Student: The target is the DNA-binding response regulator MtrA from Gimesia, possibly just one domain of it: MTYKTVMIADDDHDLTQALALRLRPLGFSVMRSPDASHALIGAMKILPDMIVLDVDMPNGNGLAVCEMLSSDVRFHNIPIIIHTGYSDQATIDRCTQLGAFYIHKCPGSPATITEVARRFLQTDSEQEVEMLDACNKSSTNGEFGFLF

The starting design is a 66-residue minibinder: QEEEEEEEKLTKEEVREIFRRFLEAVRNPGSFASFFNQMLKGGDAAFRLFQRLWLLYRRARRRRRQ

Co-folded model of the target and the binder:
Amino acid sequence: MTYKTVMIADDDHDLTQALALRLRPLGFSVMRSPDASHALIGAMKILPDMIVLDVDMPNGNGLAVCEMLSSDVRFHNIPIIIHTGYSDQATIDRCTQLGAFYIHKCPGSPATITEVARRFLQTDSEQEVEMLDACNKSSTNGEFGFLF
Amino acid sequence: QEEEEEEEKLTKEEVREIFRRFLEAVRNPGSFASFFNQMLKGGDAAFRLFQRLWLLYRRARRRRRQ
């Protein structure tokens, strides 16, 4: 039996509690970090299966934490969510450049994050890989082949 | 009654469309966030394909940098 861990790094205690109350009934273990330093250290120690980072945290920037984790091979297969009140295009583009997924903070975002966790961590199938192989063969030879 | 939780299979055309959209989205960072949110609103099978494409893309980018 394997338990999946979601790390949530945000200094908003009510928000992180709301997320934990949504995630734990689904069978997730939830690790909460109040700032960027604890997020970085905790992630490297625990190696969570999914990470949710606020951008604007005490002791640093969640995008900087994301960059540091994304450069570490141990985190290459770990989805990182940037959950932030910033909605400027530069922030959104930076998330994509780092390979992270942007979710804007809003009343519905805890439910959205919960759904992301469910889909990334609880549903896995090899059947889509077989159909993807067929589609890749029909694409142009060359540059798109790098996905396989 | 289980329609929302029932796993569904994708057609070959749906797989192609998602693959095409994914390639467009990774080439245009501003489009990726919108595509991600669209995939979240879709079914589980579509999102699993998105997840596999994302993992393969991350793996391929890392190999190129090393």

Where do they meet?

Tutor: Binder Phe32, Phe36, Leu40, Phe47, Phe50 and Trp54 cover a hydrophobic patch around target Phe101, Val116 and Phe120. The binder's fourth helix also reaches target His76 and Leu147. Residues numbered up to 66 will always be the binder's, and higher ones the target's. All structures and binding effects here are computed, not measured, and may be mistaken.

Student: What do p.Arg58Lys and p.Arg61Leu do together?

Tutor: They are computed to be favorable, and this variant becomes the working design. Arg58 only grazes the target, whereas Lys58 hydrogen-bonds to the backbone of Phe75, His76 and Ile78. Leu61, like the arginine, makes only light contact near Gln97. Either mutation could be responsible.

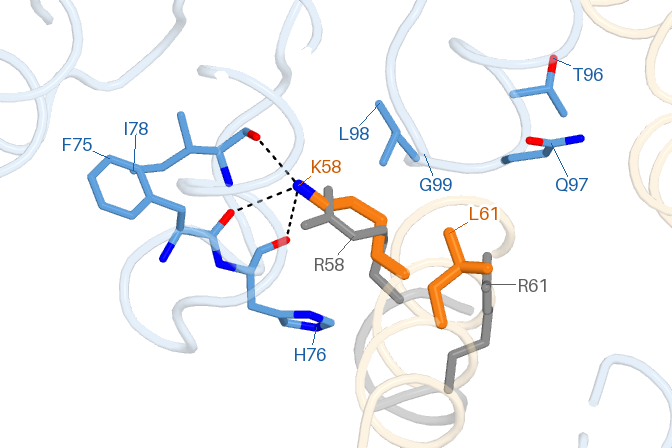
Mutations p.Arg58Lys and p.Arg61Leu near target Phe75, His76, Ile78 and Gln97, with old side chains gray, new ones orange and target residues blue. Throughout, dashed lines are the polar contacts of just the one model drawn; the discussion ignores those that don't recur across predictions.

Student: What about p.Leu23Ala with p.Ala60Tyr?

Tutor: The variant is a better predicted binder, so both are kept. Ala23 retains Leu147 but gives up Phe146. Tyr60 reaches Phe148, where alanine had no lasting contact. Binder Phe22 and Val26 join it, and Arg27 bonds to Leu147's backbone. Enclosing the target's hydrophobic tail plausibly outweighs the polar contacts lost elsewhere.

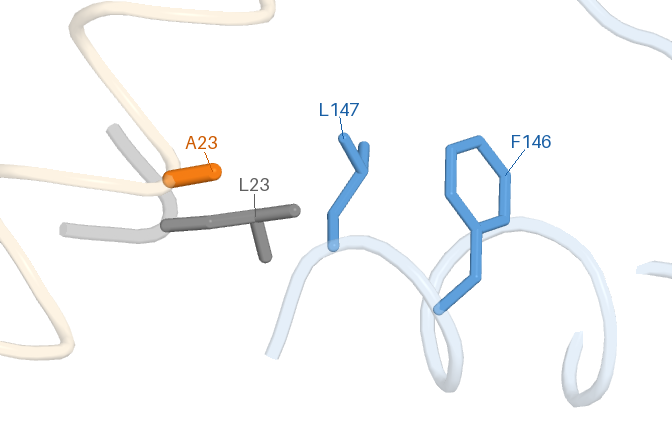
Mutation p.Leu23Ala beside target Phe146 and Leu147.

Student: And p.Phe22Leu, p.Arg59Gln and p.Arg63Tyr?

Tutor: They are predicted to be strongly deleterious and are dropped. No reliable binding arrangement emerges. Phe22 lies against Phe148 in the working design, while the helix 4 arginines only brush the target, so losing the ring is a suspect, though unproven.

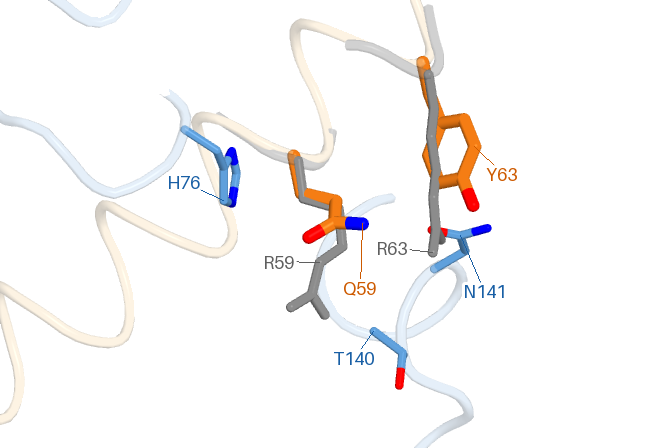
Mutations p.Arg59Gln and p.Arg63Tyr, overlaid on the earlier pose, near target His76, Thr140 and Asn141.

Student: How do p.Pro29Tyr and p.Trp54Tyr fare?

Tutor: They are predicted to destabilize the complex greatly, so neither stays. Tyr54 keeps tryptophan's contacts with Pro79, Phe101 and Phe120 and its bond to Gly99's backbone, but loses Asn77 and Ile78. The smaller ring may underfill this pocket, although Tyr29, in a binder loop and newly touching Gln97, could contribute.

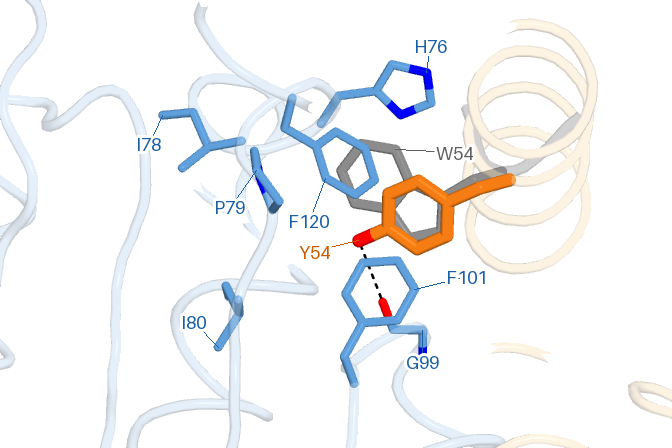
Mutation p.Trp54Tyr among target Ile78, Pro79, Gly99, Phe101 and Phe120.

Student: Suppose we combine p.Pro29Val, p.Arg48Gly and p.Leu53Pro.

Tutor: That gives a far poorer predicted binder, which is discarded. The original residues touch Asp93 and Thr96, Glu126, and Phe144, respectively; the variant cannot be placed with confidence. Glycine and proline both tend to disrupt helices, so helix 4 may suffer.

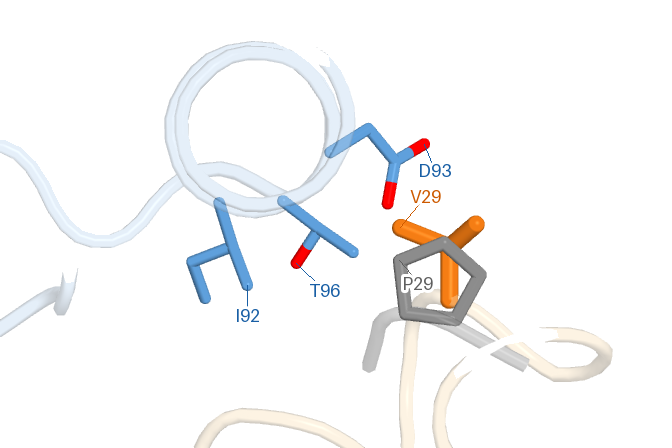
Mutation p.Pro29Val near target Ile92, Asp93 and Thr96.

Student: What does p.Leu61Ala do alone?

Tutor: It is computed to be highly unfavorable, so leucine stays. Leu61 now rests against Leu98, which alanine cannot reach. Binder Phe22 and Arg27 also lose hold of the target's tail, suggesting that this small hydrophobic contact helps seat the binder.

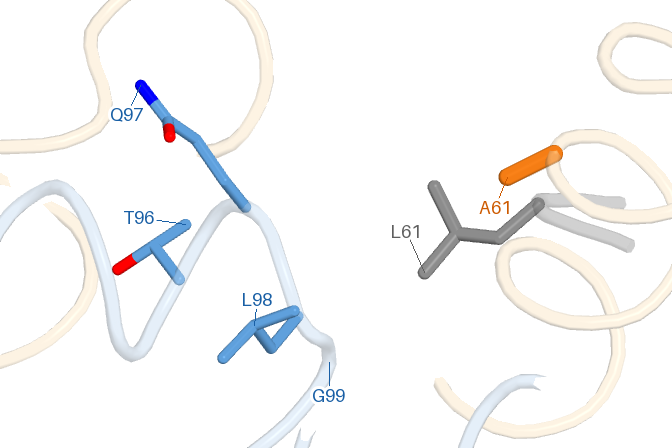
Mutation p.Leu61Ala beside target Thr96, Gln97, Leu98 and Gly99.

Student: And p.Phe36Tyr, in helix 3?

Tutor: It is predicted to be severely deleterious and is rejected. Phe36 nestles against Phe101 and Val116; tyrosine instead touches Ile103 and bonds to Tyr102's backbone. Helix 2 also loses contacts with Leu147 and Phe148. Satisfying the hydroxyl seems to pull the ring from its hydrophobic seat.

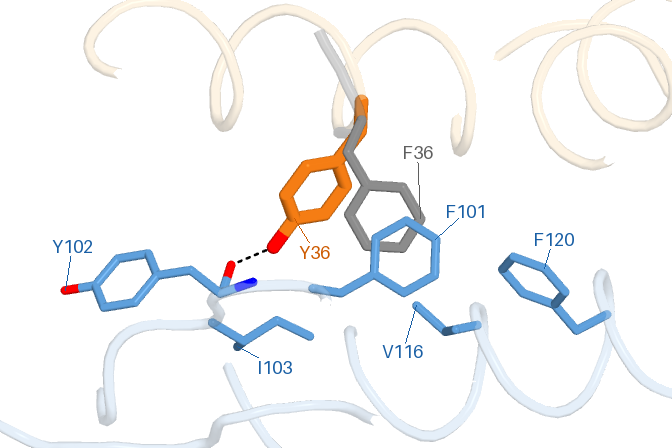
Mutation p.Phe36Tyr among target Phe101, Tyr102, Ile103 and Val116.

Student: What happens with p.Phe50Tyr and p.Lys58Arg?

Tutor: The pair is predicted to destabilize the complex sharply and is set aside. Tyr50 still meets Phe101, and Arg58 still bonds to backbone, trading His76 for Ile78. Binder Arg27 and Leu53 lose their tail contacts. A hydroxyl in the hydrophobic patch may be costly, but the mutations aren't separated here.

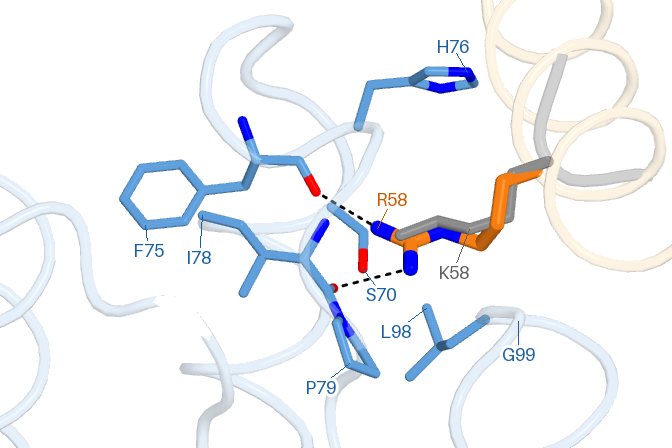
Mutation p.Lys58Arg near target Phe75, His76, Ile78 and Gly99.

Student: How about p.Leu40Ser with p.Leu56Gln?

Tutor: This variant is a much poorer predicted binder and isn't kept. Its position on the target becomes uncertain. Leu40 normally covers Glu115 and Val116, and Leu56 covers Phe144, so polar replacements probably strip hydrophobic contact from both areas.

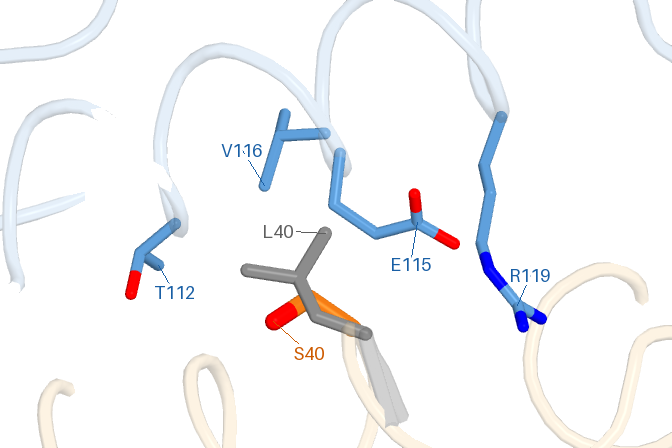
Mutation p.Leu40Ser near target Thr112, Glu115, Val116 and Arg119.

Student: And p.Glu8Asn, p.Asn37His and p.Tyr57Phe?

Tutor: Together they are predicted to be beneficial, giving a new working design. Residue 8 has no stable contact either way. Asn37 merely skims Thr112, while His37 bonds to Tyr102's backbone. Phe57 gives up tyrosine's bond to Thr96, keeps Phe148 and adds Phe144. The credit can't be divided from this variant.

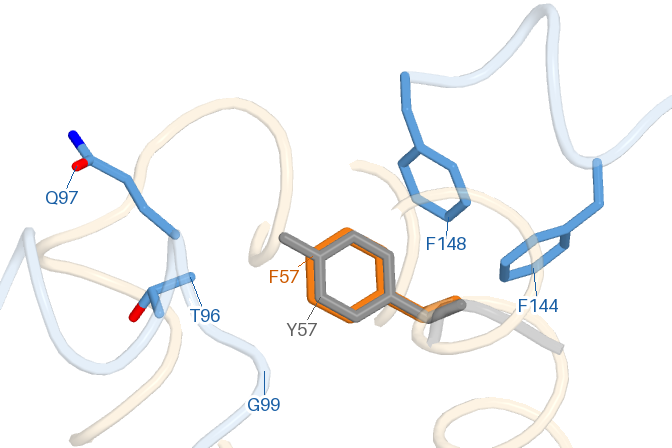
Mutation p.Tyr57Phe among target Thr96, Phe144 and Phe148.

Student: What does p.Phe19Glu do in helix 2?

Tutor: It is computed to be favorable and is carried forward. Glutamate keeps phenylalanine's contacts with Phe144 and Leu147, loses Cys135 and forms no salt bridge. The contacts don't explain the gain.

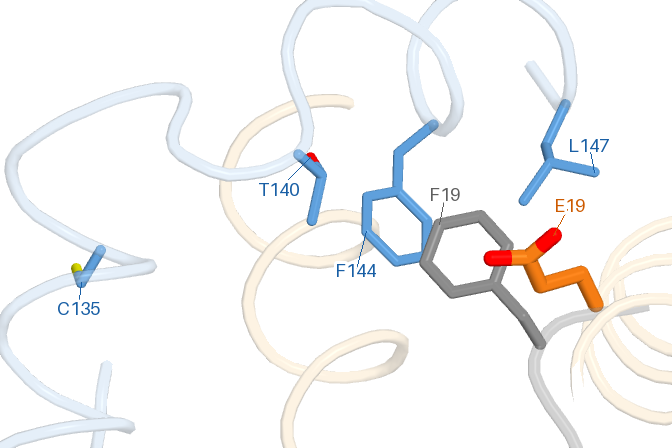
Mutation p.Phe19Glu near target Cys135, Phe144 and Leu147.

Student: What about p.Val26Ile and p.Met39Gln?

Tutor: They are predicted to be neutral, so the working design stands. Isoleucine leans on Phe148 as valine does, and either residue at 39 hardly reaches Arg119.

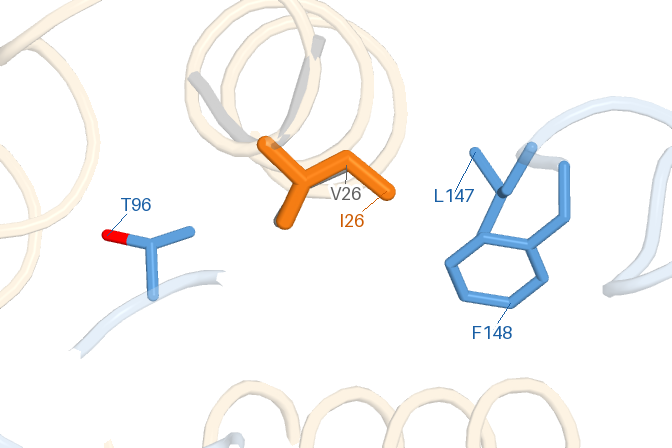
Mutation p.Val26Ile beside target Leu147 and Phe148.

Student: And p.Glu13Ala with p.Leu55Arg?

Tutor: The variant is neither a better nor a poorer predicted binder, and isn't adopted. Residue 13 stays off the interface. Arg55 exchanges leucine's contacts with Asn77 and Met131 for a salt bridge to Glu128, apparently an even trade.

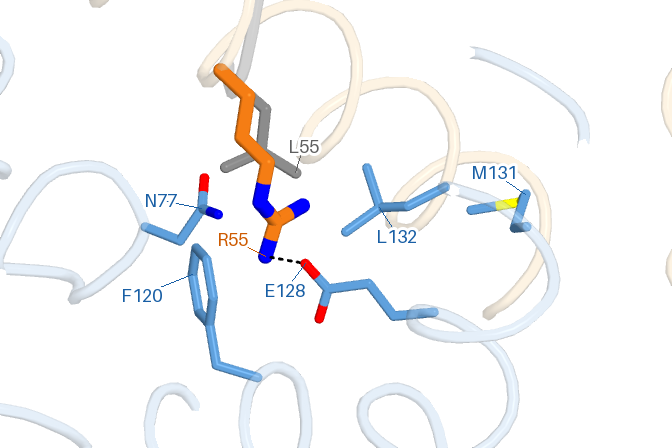
Mutation p.Leu55Arg near target Asn77, Glu128 and Met131.

Student: How does p.Pro29Arg fare?

Tutor: Its effect is computed to be negligible, so proline remains. Pro29 now only skirts Gln89 and Asp93; arginine lies against Asp93 without a salt bridge. This tolerance hints that the partner mutations drove the earlier losses involving position 29.

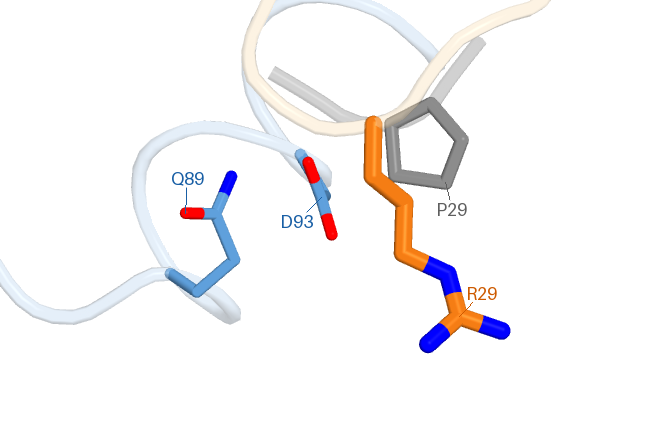
Mutation p.Pro29Arg near target Gln89 and Asp93.

Student: What if p.Phe57Tyr restores the tyrosine?

Tutor: That is predicted to be neutral, and phenylalanine stays. Tyrosine regains the bond to Thr96's backbone and touches Gly99 instead of Phe148. Since either ring serves, His37 is the likelier source of the earlier three-mutation gain.

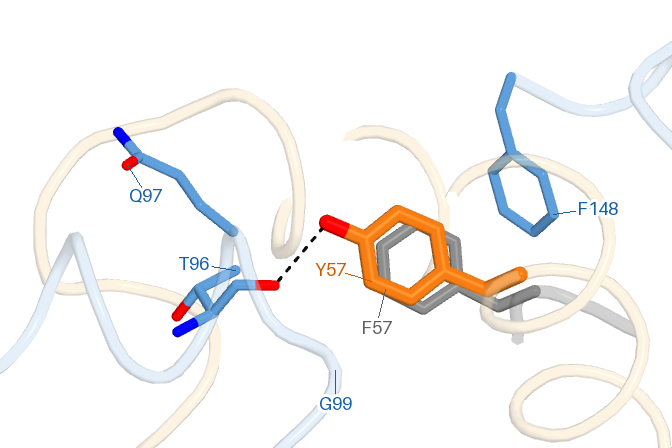
Mutation p.Phe57Tyr among target Thr96, Gly99 and Phe148.

Student: And p.Lys58Arg, p.Arg59Thr and p.Arg65Tyr?

Tutor: They are predicted to leave the complex about as stable, and aren't retained. Arg58 bonds to His76's backbone as lysine does, adding Phe75. Residue 59 swaps a bond to Cys135's backbone for one to His76, and residue 65 loses its faint contacts. Arginine looks acceptable at 58, which points toward Tyr50 in the earlier loss.

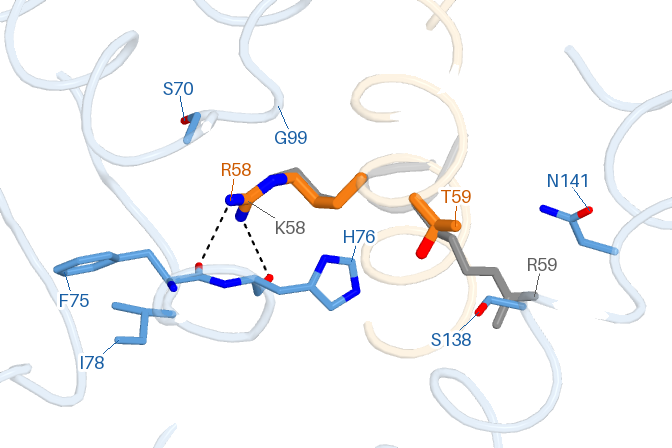
Mutations p.Lys58Arg and p.Arg59Thr near target Phe75, His76 and Gly99.

Student: What does p.Tyr60Asp do?

Tutor: It is computed to be unfavorable, so tyrosine is kept. Aspartate still touches Phe148, but the binder shifts, Leu56 loses Phe144 and Arg27 loses Leu147. A short, charged side chain probably partners that ring poorly.

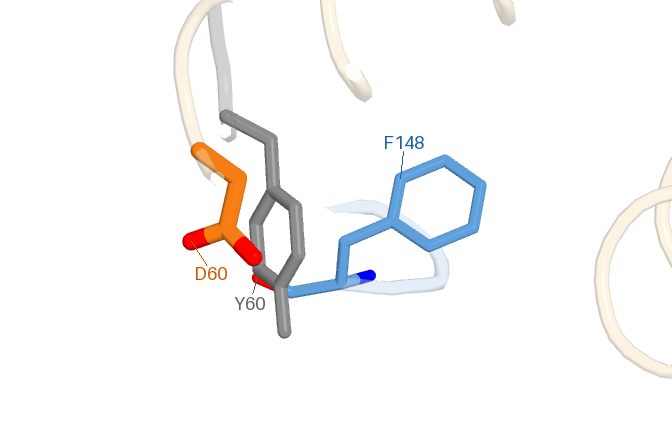
Mutation p.Tyr60Asp beside target Phe148.

Student: Which design is best overall?

Tutor: The working design reached with p.Phe19Glu, a far better predicted binder than the start, with a confidently modelled interface: QEEEEEENKLTKEEVREIERRFAEAVRNPGSFASFFHQMLKGGDAAFRLFQRLWLLFKRYLRRRRQ

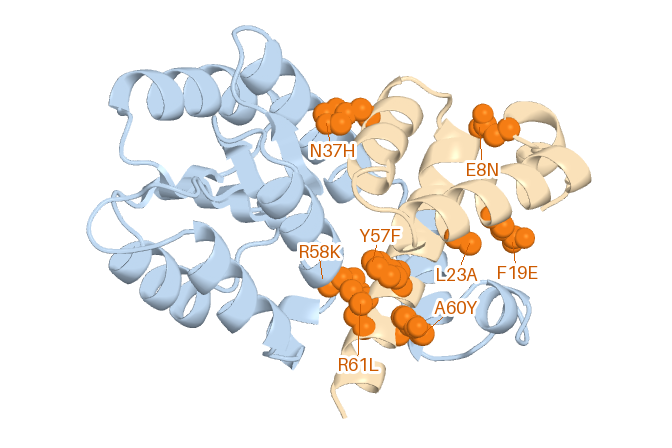
The final complex, with the target pale blue, the binder pale orange and side chains differing from the start as orange spheres.

Student: So what does this target want?

Tutor: The predictions favor hydrophobic cover in two areas. Around target Phe101, Val116 and Phe120, keep binder Phe32, Phe36, Leu40, Phe47, Phe50 and the large ring of Trp54. Around the tail at Phe144, Leu147 and Phe148, they favor aromatics at 22, 57 and 60, supported by Ala23, Val26, Leu53 and Leu56. Leucine beats alanine at 61, and glutamate beats phenylalanine at 19. At the edges, His37 and a basic residue at 58 can bond to target backbone, and Asp44 pairs with Arg119.

Avoid tyrosine at 36 and aspartate at 60. On less direct evidence, also avoid tyrosine at 50 or 54, polar residues at 40 and 56, and helix breakers in helix 4.